Reading substitutions in a minibinder against HypA

A protein surface that combines helices with an exposed strand edge poses several chemical problems at once. Backbone groups need hydrogen-bond partners, nonpolar side chains need cover, and charged groups need compensation for any water they lose. Our target, the hydrogenase maturation factor HypA from Methanosarcinales, presents such a surface to an 80-residue minibinder. The structures and binding effects here are all model predictions, so experiments might show something different.

The target sequence is MVHEISIAAALVDAAIRTAEEEKPRKISKIHIEIGELTDLNPDQLRHIFKTTTKNTVIADAELVINTIKPAIECEECGYEGEVNLVEDFHFNAPQITCPTCKSTDVTITAGNECKLYRITIQKPK

The starting binder is QKLSPSELIDQQVGREVGIIPVNDDELEIEIEPVDLSEFLRVDSEEDKELLKVFIEKSKKRKNYYIFYKFFYKFFIDYLQ

Predicted structure:
Amino acid sequence: MVHEISIAAALVDAAIRTAEEEKPRKISKIHIEIGELTDLNPDQLRHIFKTTTKNTVIADAELVINTIKPAIECEECGYEGEVNLVEDFHFNAPQITCPTCKSTDVTITAGNECKLYRITIQKPK
Amino acid sequence: QKLSPSELIDQQVGREVGIIPVNDDELEIEIEPVDLSEFLRVDSEEDKELLKVFIEKSKKRKNYYIFYKFFYKFFIDYLQ
């Protein structure tokens, strides 16, 4: 929830400022990439976005969310690729391990994205 | 040197790369990707204080009205 609130605020401001030169009547779509490792909840983000944008140029905009799966490079066995998150009950948090050798000595190569890359607008009349 | 929330957001404006007509009424604006990850790790004490105030008010009222007022201010600054 707290992270979704911060991201929603930043996203709305970035989208409006990015589109400013075109003097849009409305912003209709906002395209973002969100990595699974960010722990952002897309449904919560959409809800907060809708609530915070009422009566604005961006109020009816659709969040188009492209979710990015985690990927690693294993430092022990050299595996490169996507991974599934593994939950460790002892630490109450998911751990990222190599699917081939189970090592935790891995470098994350994807999954932490949080990026705005495209905006769809309605032109001025 | 302290930056306000508005000043932090000003540093995250996307640069237009291209514009593609979708139809008679709509355009797609392609931009250099704007990395918003900094807002996942709010380091500014001012940003943290704003979120703290919002959360405490949301707990009492179980609604997002106060959140809307804070973020709507960013829009007003943008439109002017």

The binder's second strand pairs with the target strand around Tyr117 to Ile121, while its helices and loops lie against the target's helices. Every substitution is in the binder, and each design is compared with the parent sequence, meaning the best design so far.

We begin with p.Tyr64Trp in the fourth helix, where the tyrosine has no consistent contact with the target. This substitution is predicted to leave complex formation unaffected. The larger ring reaches target Val12 and Ile16, but binder Glu26 loses contacts along the target strand. A new contact need not be a net gain, and the parent sequence stays.

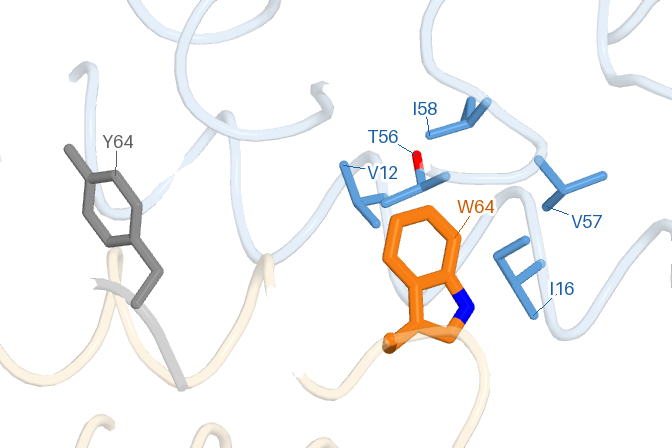
p.Tyr64Trp near target Val12, Ile16 and Val57, with the old binder laid onto the new pose, the old side chain gray, the new one orange and target residues blue. Dashes in these pictures mark polar contacts in a single prediction; a bond that most other predictions lack is treated as absent in the text.

In the first strand, p.Val22Leu lengthens a side chain that only grazes target Thr120. The expected effect is that binding gets neither stronger nor weaker. Leucine grazes the same residue, suggesting that this position is too peripheral for an extra carbon to matter. Valine stays.

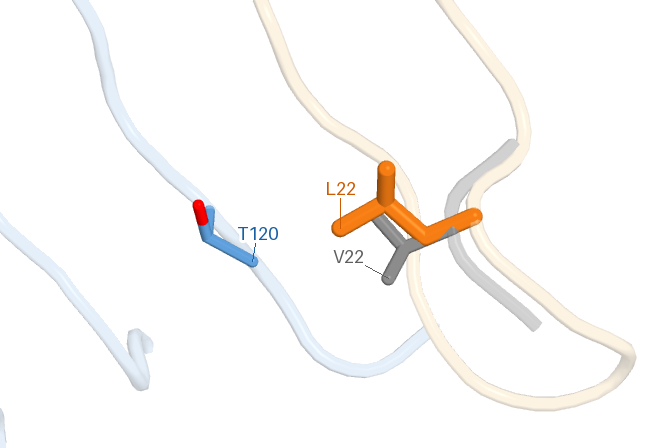
p.Val22Leu beside target Thr120.

The next design combines p.Tyr64His and p.Phe75Leu, replacing two fourth-helix rings that lack steady target contacts. Predicted binding is unchanged relative to the parent sequence. Histidine meets target Ile16 and leucine meets target Ile5, but their separate effects cannot be read from the pair. Neither is kept.

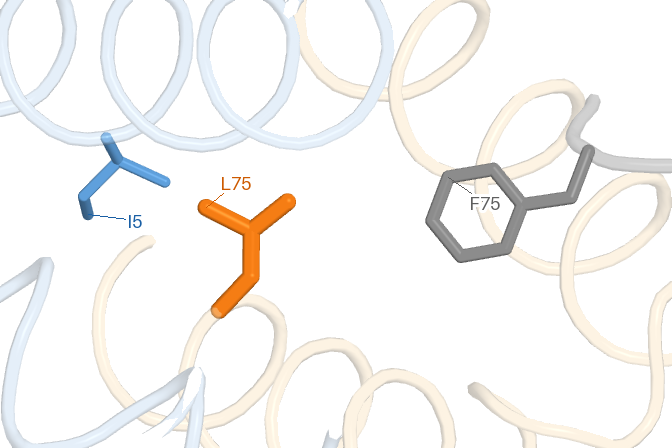
p.Phe75Leu near target Ile5, with the old binder laid onto the new pose.

With p.Ile29Phe we enter the pairing strand, where isoleucine rests against target Ala19, Glu22 and Ile121 and makes a backbone hydrogen bond with target Ile119. Introducing phenylalanine lowers the predicted affinity. No reliable bound arrangement emerges, so there are no new contacts to interpret. Plausibly the rigid ring is too bulky for the space between the target's helix and strand. Isoleucine stays.

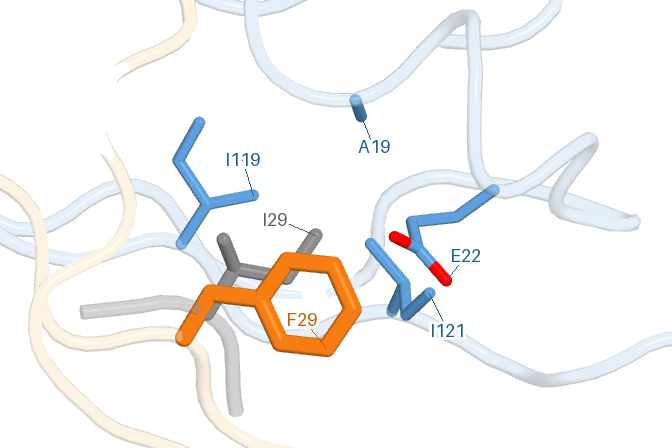
p.Ile29Phe with target Ala19, Glu22, Ile119 and Ile121.

In the following loop, p.Leu36Val shortens a residue that touches target Leu11 and Cys114 and bonds to the latter's backbone. The variant is predicted to perform on par with the parent sequence and is not adopted. Valine preserves these interactions and also meets target Ile7 and Ala10, so this nonpolar patch appears to accept either shape.

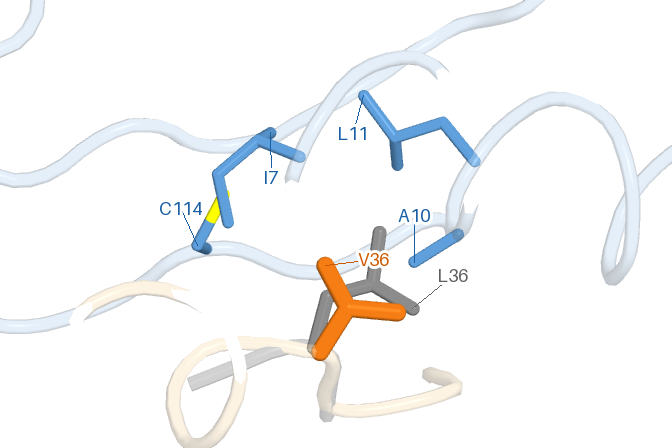
p.Leu36Val among target Ile7, Ala10, Leu11 and Cys114.

In the same loop, p.Pro33Gln replaces a proline lying against target Lys115 and Tyr117. This is predicted to disfavor complex formation, and proline is retained. The variant cannot be placed on the target with confidence. Because proline restricts backbone rotation, a reasonable inference is that it holds the loop in a useful shape that flexible glutamine does not maintain.

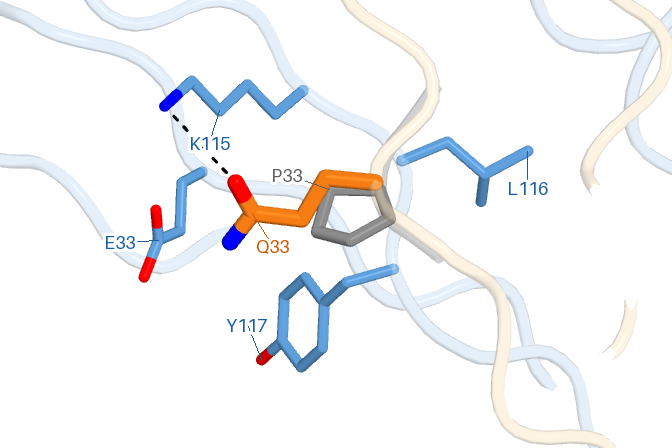
p.Pro33Gln near target Lys115, Leu116 and Tyr117.

In the second helix, p.Phe39Tyr adds a hydroxyl to a ring touching target Ser6 and Ala10. The predicted effect is that binding gets neither stronger nor weaker. Tyrosine keeps only the alanine contact, and its hydroxyl apparently finds no partner on the target. Phenylalanine stays.

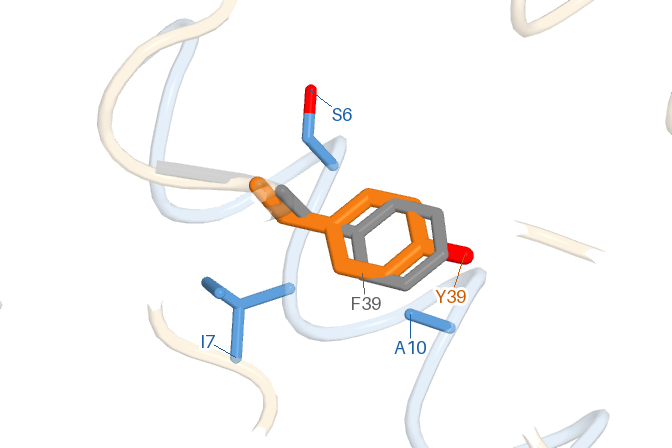
p.Phe39Tyr beside target Ser6, Ile7 and Ala10.

Back on the pairing strand, p.Glu30Ser replaces a glutamate that lies against target Arg118 and forms a salt bridge with it. The binding prediction is unchanged, and the parent sequence stands. Serine only brushes target Tyr117 and Arg118. The lost bridge may be worth little, as is common when water competes for both charges.

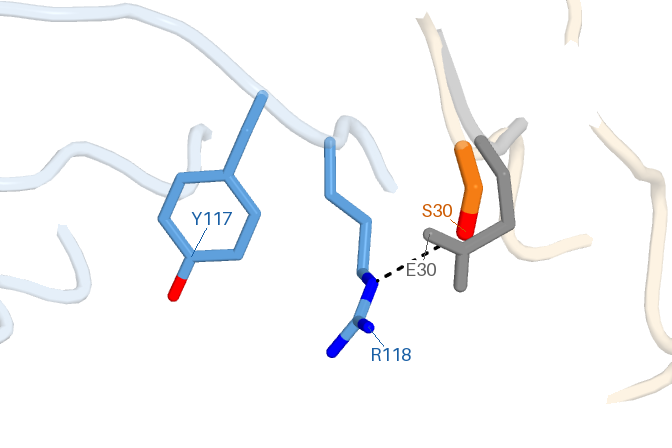
p.Glu30Ser beside target Tyr117 and Arg118.

The loop substitution p.Glu16Lys reverses a charge that sits close to target Glu21 and Glu22. Introducing it raises the predicted affinity. Lysine forms salt bridges with both glutamates, rests against target Thr18 and hydrogen-bonds to that residue's backbone. Turning repulsion into attraction probably explains the gain, even though binder Asp10 loses its bridge to target Arg17 in this model. This design becomes the parent sequence.

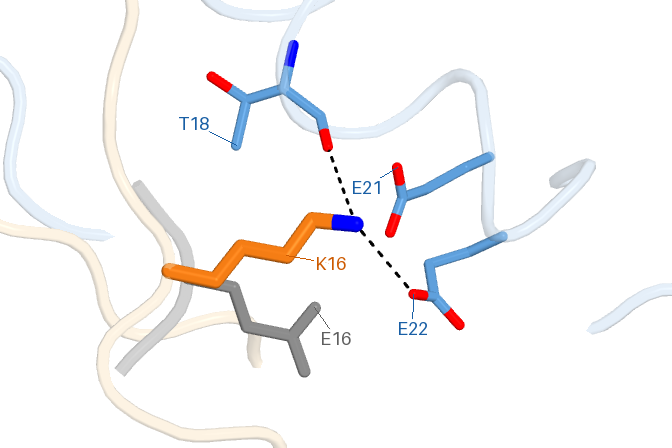
p.Glu16Lys with target Thr18, Glu21 and Glu22.

In the third helix, p.Asp47Leu replaces an aspartate that hydrogen-bonds to target His3 and Ser6. The variant is predicted to perform far better than the parent sequence. Leucine settles against target Val2, Ile5 and Ser6, and binder Phe39 gains contacts with that serine. Covering nonpolar surface is probably worth more here than the old hydrogen bonds, which require a carboxylate to shed water. The leucine is carried forward with binder Lys16.

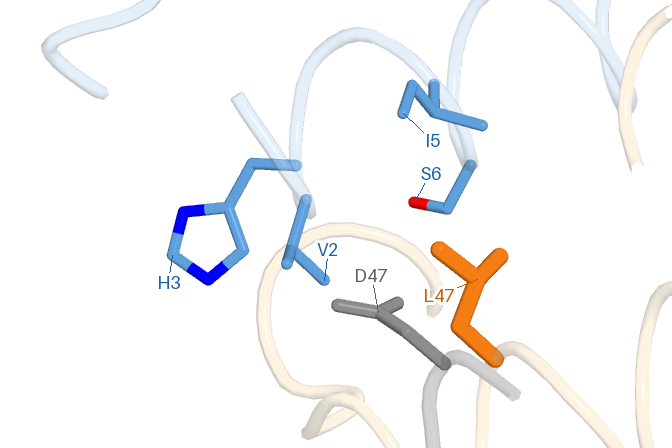
p.Asp47Leu among target Val2, His3, Ile5 and Ser6.

Next, p.Gln12Gly removes the side chain from a loop residue whose backbone hydrogen-bonds to target Arg17. This is expected to leave complex formation unaffected. Glycine makes only glancing contact with target Ala14 and Arg17, while neighboring binder Val13 comes to rest on the arginine, perhaps compensating. Glutamine stays.

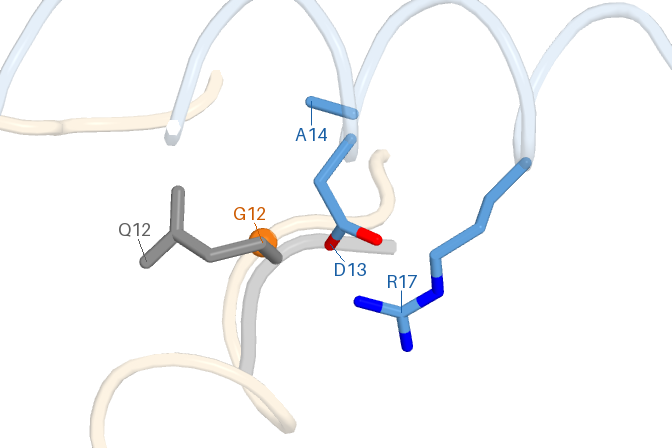
p.Gln12Gly near target Asp13, Ala14 and Arg17.

In the fourth helix, p.Phe70Leu replaces a ring contacting target Ala8, Ala9, Val12, Ile48 and Thr52. Modelled binding gets neither stronger nor weaker. Leucine touches target Ile5, Ala9 and Thr52, apparently providing adequate nonpolar cover with a different footprint. It is not carried forward.

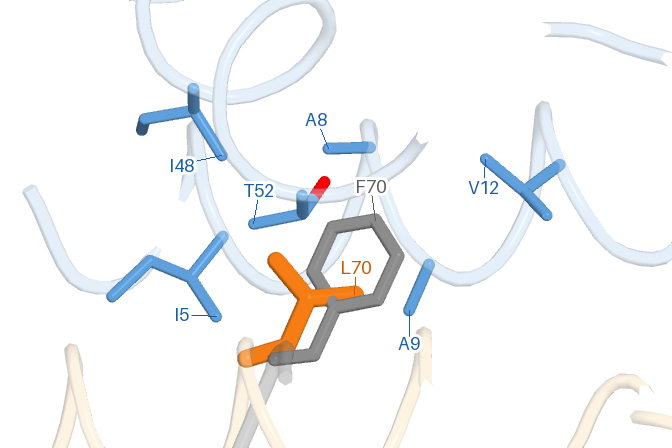
p.Phe70Leu among target Ile5, Ala9, Val12, Ile48 and Thr52.

Another design pairs p.Phe54Arg in the third helix with p.Phe71Leu in the fourth. In the current parent sequence, Phe54 lies against target Ala9, Ala10 and Asp13, while Phe71 has no steady contact. Predicted binding improves. Arginine forms a salt bridge with target Asp13, although it also approaches the like-charged target Arg17, and leucine covers target Ile5, Ala9 and Thr52. Either the charge pairing or the nonpolar fit could contribute, and no design separates them. Both enter the parent sequence.

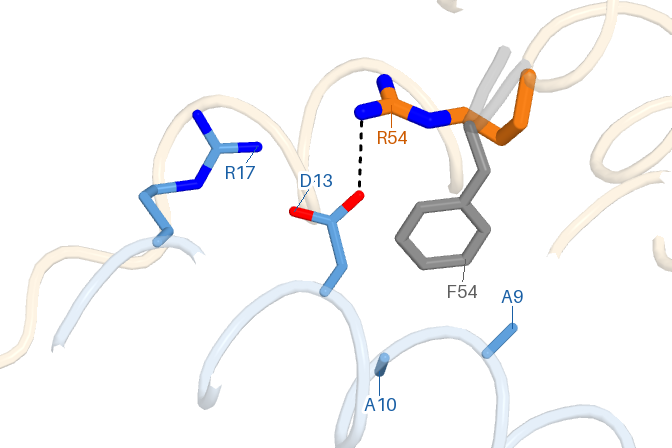
p.Phe54Arg with target Ala9, Ala10, Asp13 and Arg17.

At opposite ends of the pairing strand come p.Asp25Tyr and p.Ile31Val. The aspartate forms a salt bridge with target Arg25 and a backbone bond with target Lys123; the isoleucine touches target Leu116 and Tyr117, bonding to the latter's backbone. Introducing both is expected to leave affinity about the same. The bridge and the leucine contact disappear, but both backbone bonds survive, which may explain the tolerance. Neither substitution is kept.

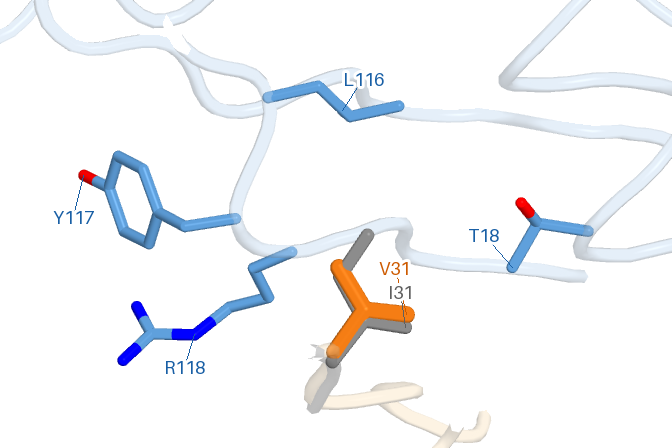
p.Ile31Val near target Thr18, Leu116, Tyr117 and Arg118.

Now take p.Ile19Tyr in the first strand together with p.Phe75Ile. Binder Ile19 rests on target Glu22, and Phe75 by now touches target Ile5. The variant is predicted to perform far worse than the parent sequence and is dropped. Both contacts persist, and tyrosine adds a hydrogen bond to target Glu22, but binder Lys16 loses its bridge to that glutamate and the pairing strand loses some packing. Tyrosine may compete with the lysine, or beta-branched isoleucine may suit the helix poorly; the pair does not tell us which substitution is responsible.

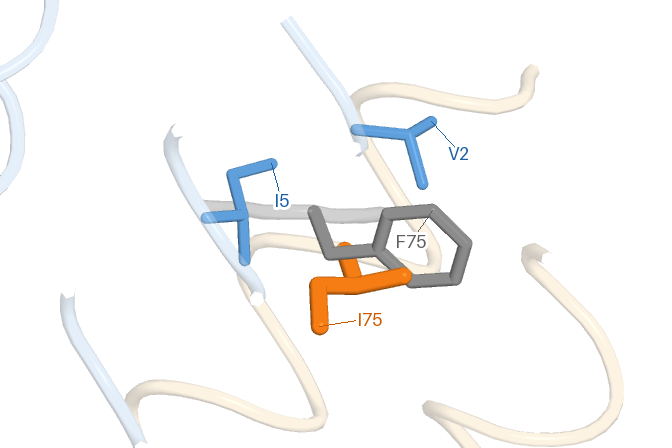
p.Phe75Ile beside target Val2 and Ile5.

Just beyond the pairing strand, p.Glu32Leu changes a loop residue that scarcely reaches target Leu116. The predicted effect is that binding gets much weaker, so glutamate stays. Leucine is just as marginal at the interface, while elsewhere binder Ile9 loses contact with target Asp13 and binder Asn63 with target Val57. The local contacts do not explain so large an effect.

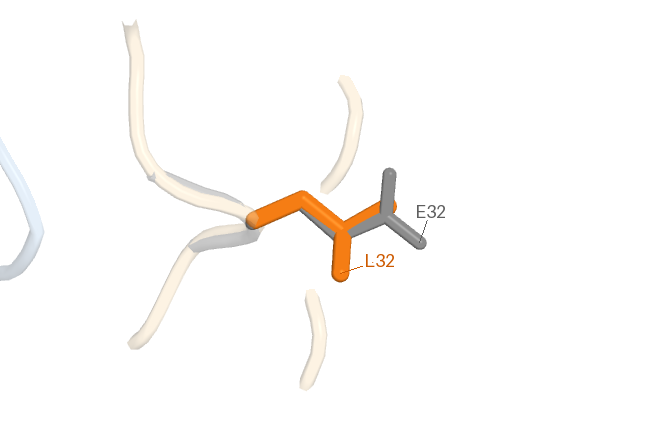
p.Glu32Leu, with no target residue close enough to be drawn.

The combination of p.Asp25Leu and p.Leu51Phe replaces the aspartate bridging to target Arg25 and a third-helix leucine that skims target Ile5 and Ala9. Predicted binding is unchanged relative to the parent sequence. Binder position 25 again loses its bridge but keeps its backbone bond. Phenylalanine rests on target Ile5 while binder Leu47 loses target Val2, so gains and losses may cancel. Neither substitution is adopted.

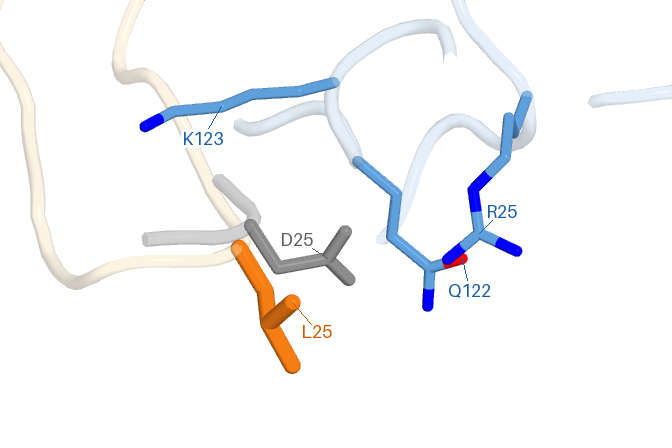
p.Asp25Leu near target Arg25, Gln122 and Lys123.

The best design overall carries p.Glu16Lys, p.Asp47Leu, p.Phe54Arg and p.Phe71Leu. It is predicted to bind far better than the starting binder, and its interface is modelled with confidence.

Its sequence is QKLSPSELIDQQVGRKVGIIPVNDDELEIEIEPVDLSEFLRVDSEELKELLKVRIEKSKKRKNYYIFYKFLYKFFIDYLQ

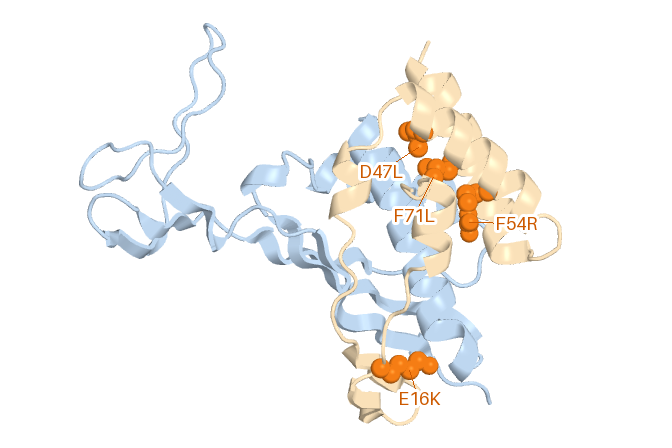
The whole final complex, with the target pale blue, the binder pale orange and the side chains that differ from the start as orange spheres.

The predictions favor a binder whose backbone, from about position 25 to 36, pairs along the target from Lys123 back to Cys114. Within that binder stretch they prefer isoleucine to an aromatic ring at 29, proline to glutamine at 33 and, for unclear reasons, glutamate to leucine at 32. Either leucine or valine serves at 36, and the salt bridges from 25 and 30 each appear dispensable.

Against the target's helices, the predictions favor nonpolar cover for nonpolar surface and positive charge beside acidic residues. That means leucine at binder position 47, over target Val2 and Ile5, and lysine at binder position 16, facing target Glu21 and Glu22. Binder Arg54 near target Asp13 and binder Leu71 over target Ile5, Ala9 and Thr52 are supported only as a pair. The predictions argue against acidic side chains at binder positions 16 and 47, and against combining tyrosine at 19 with isoleucine at 75.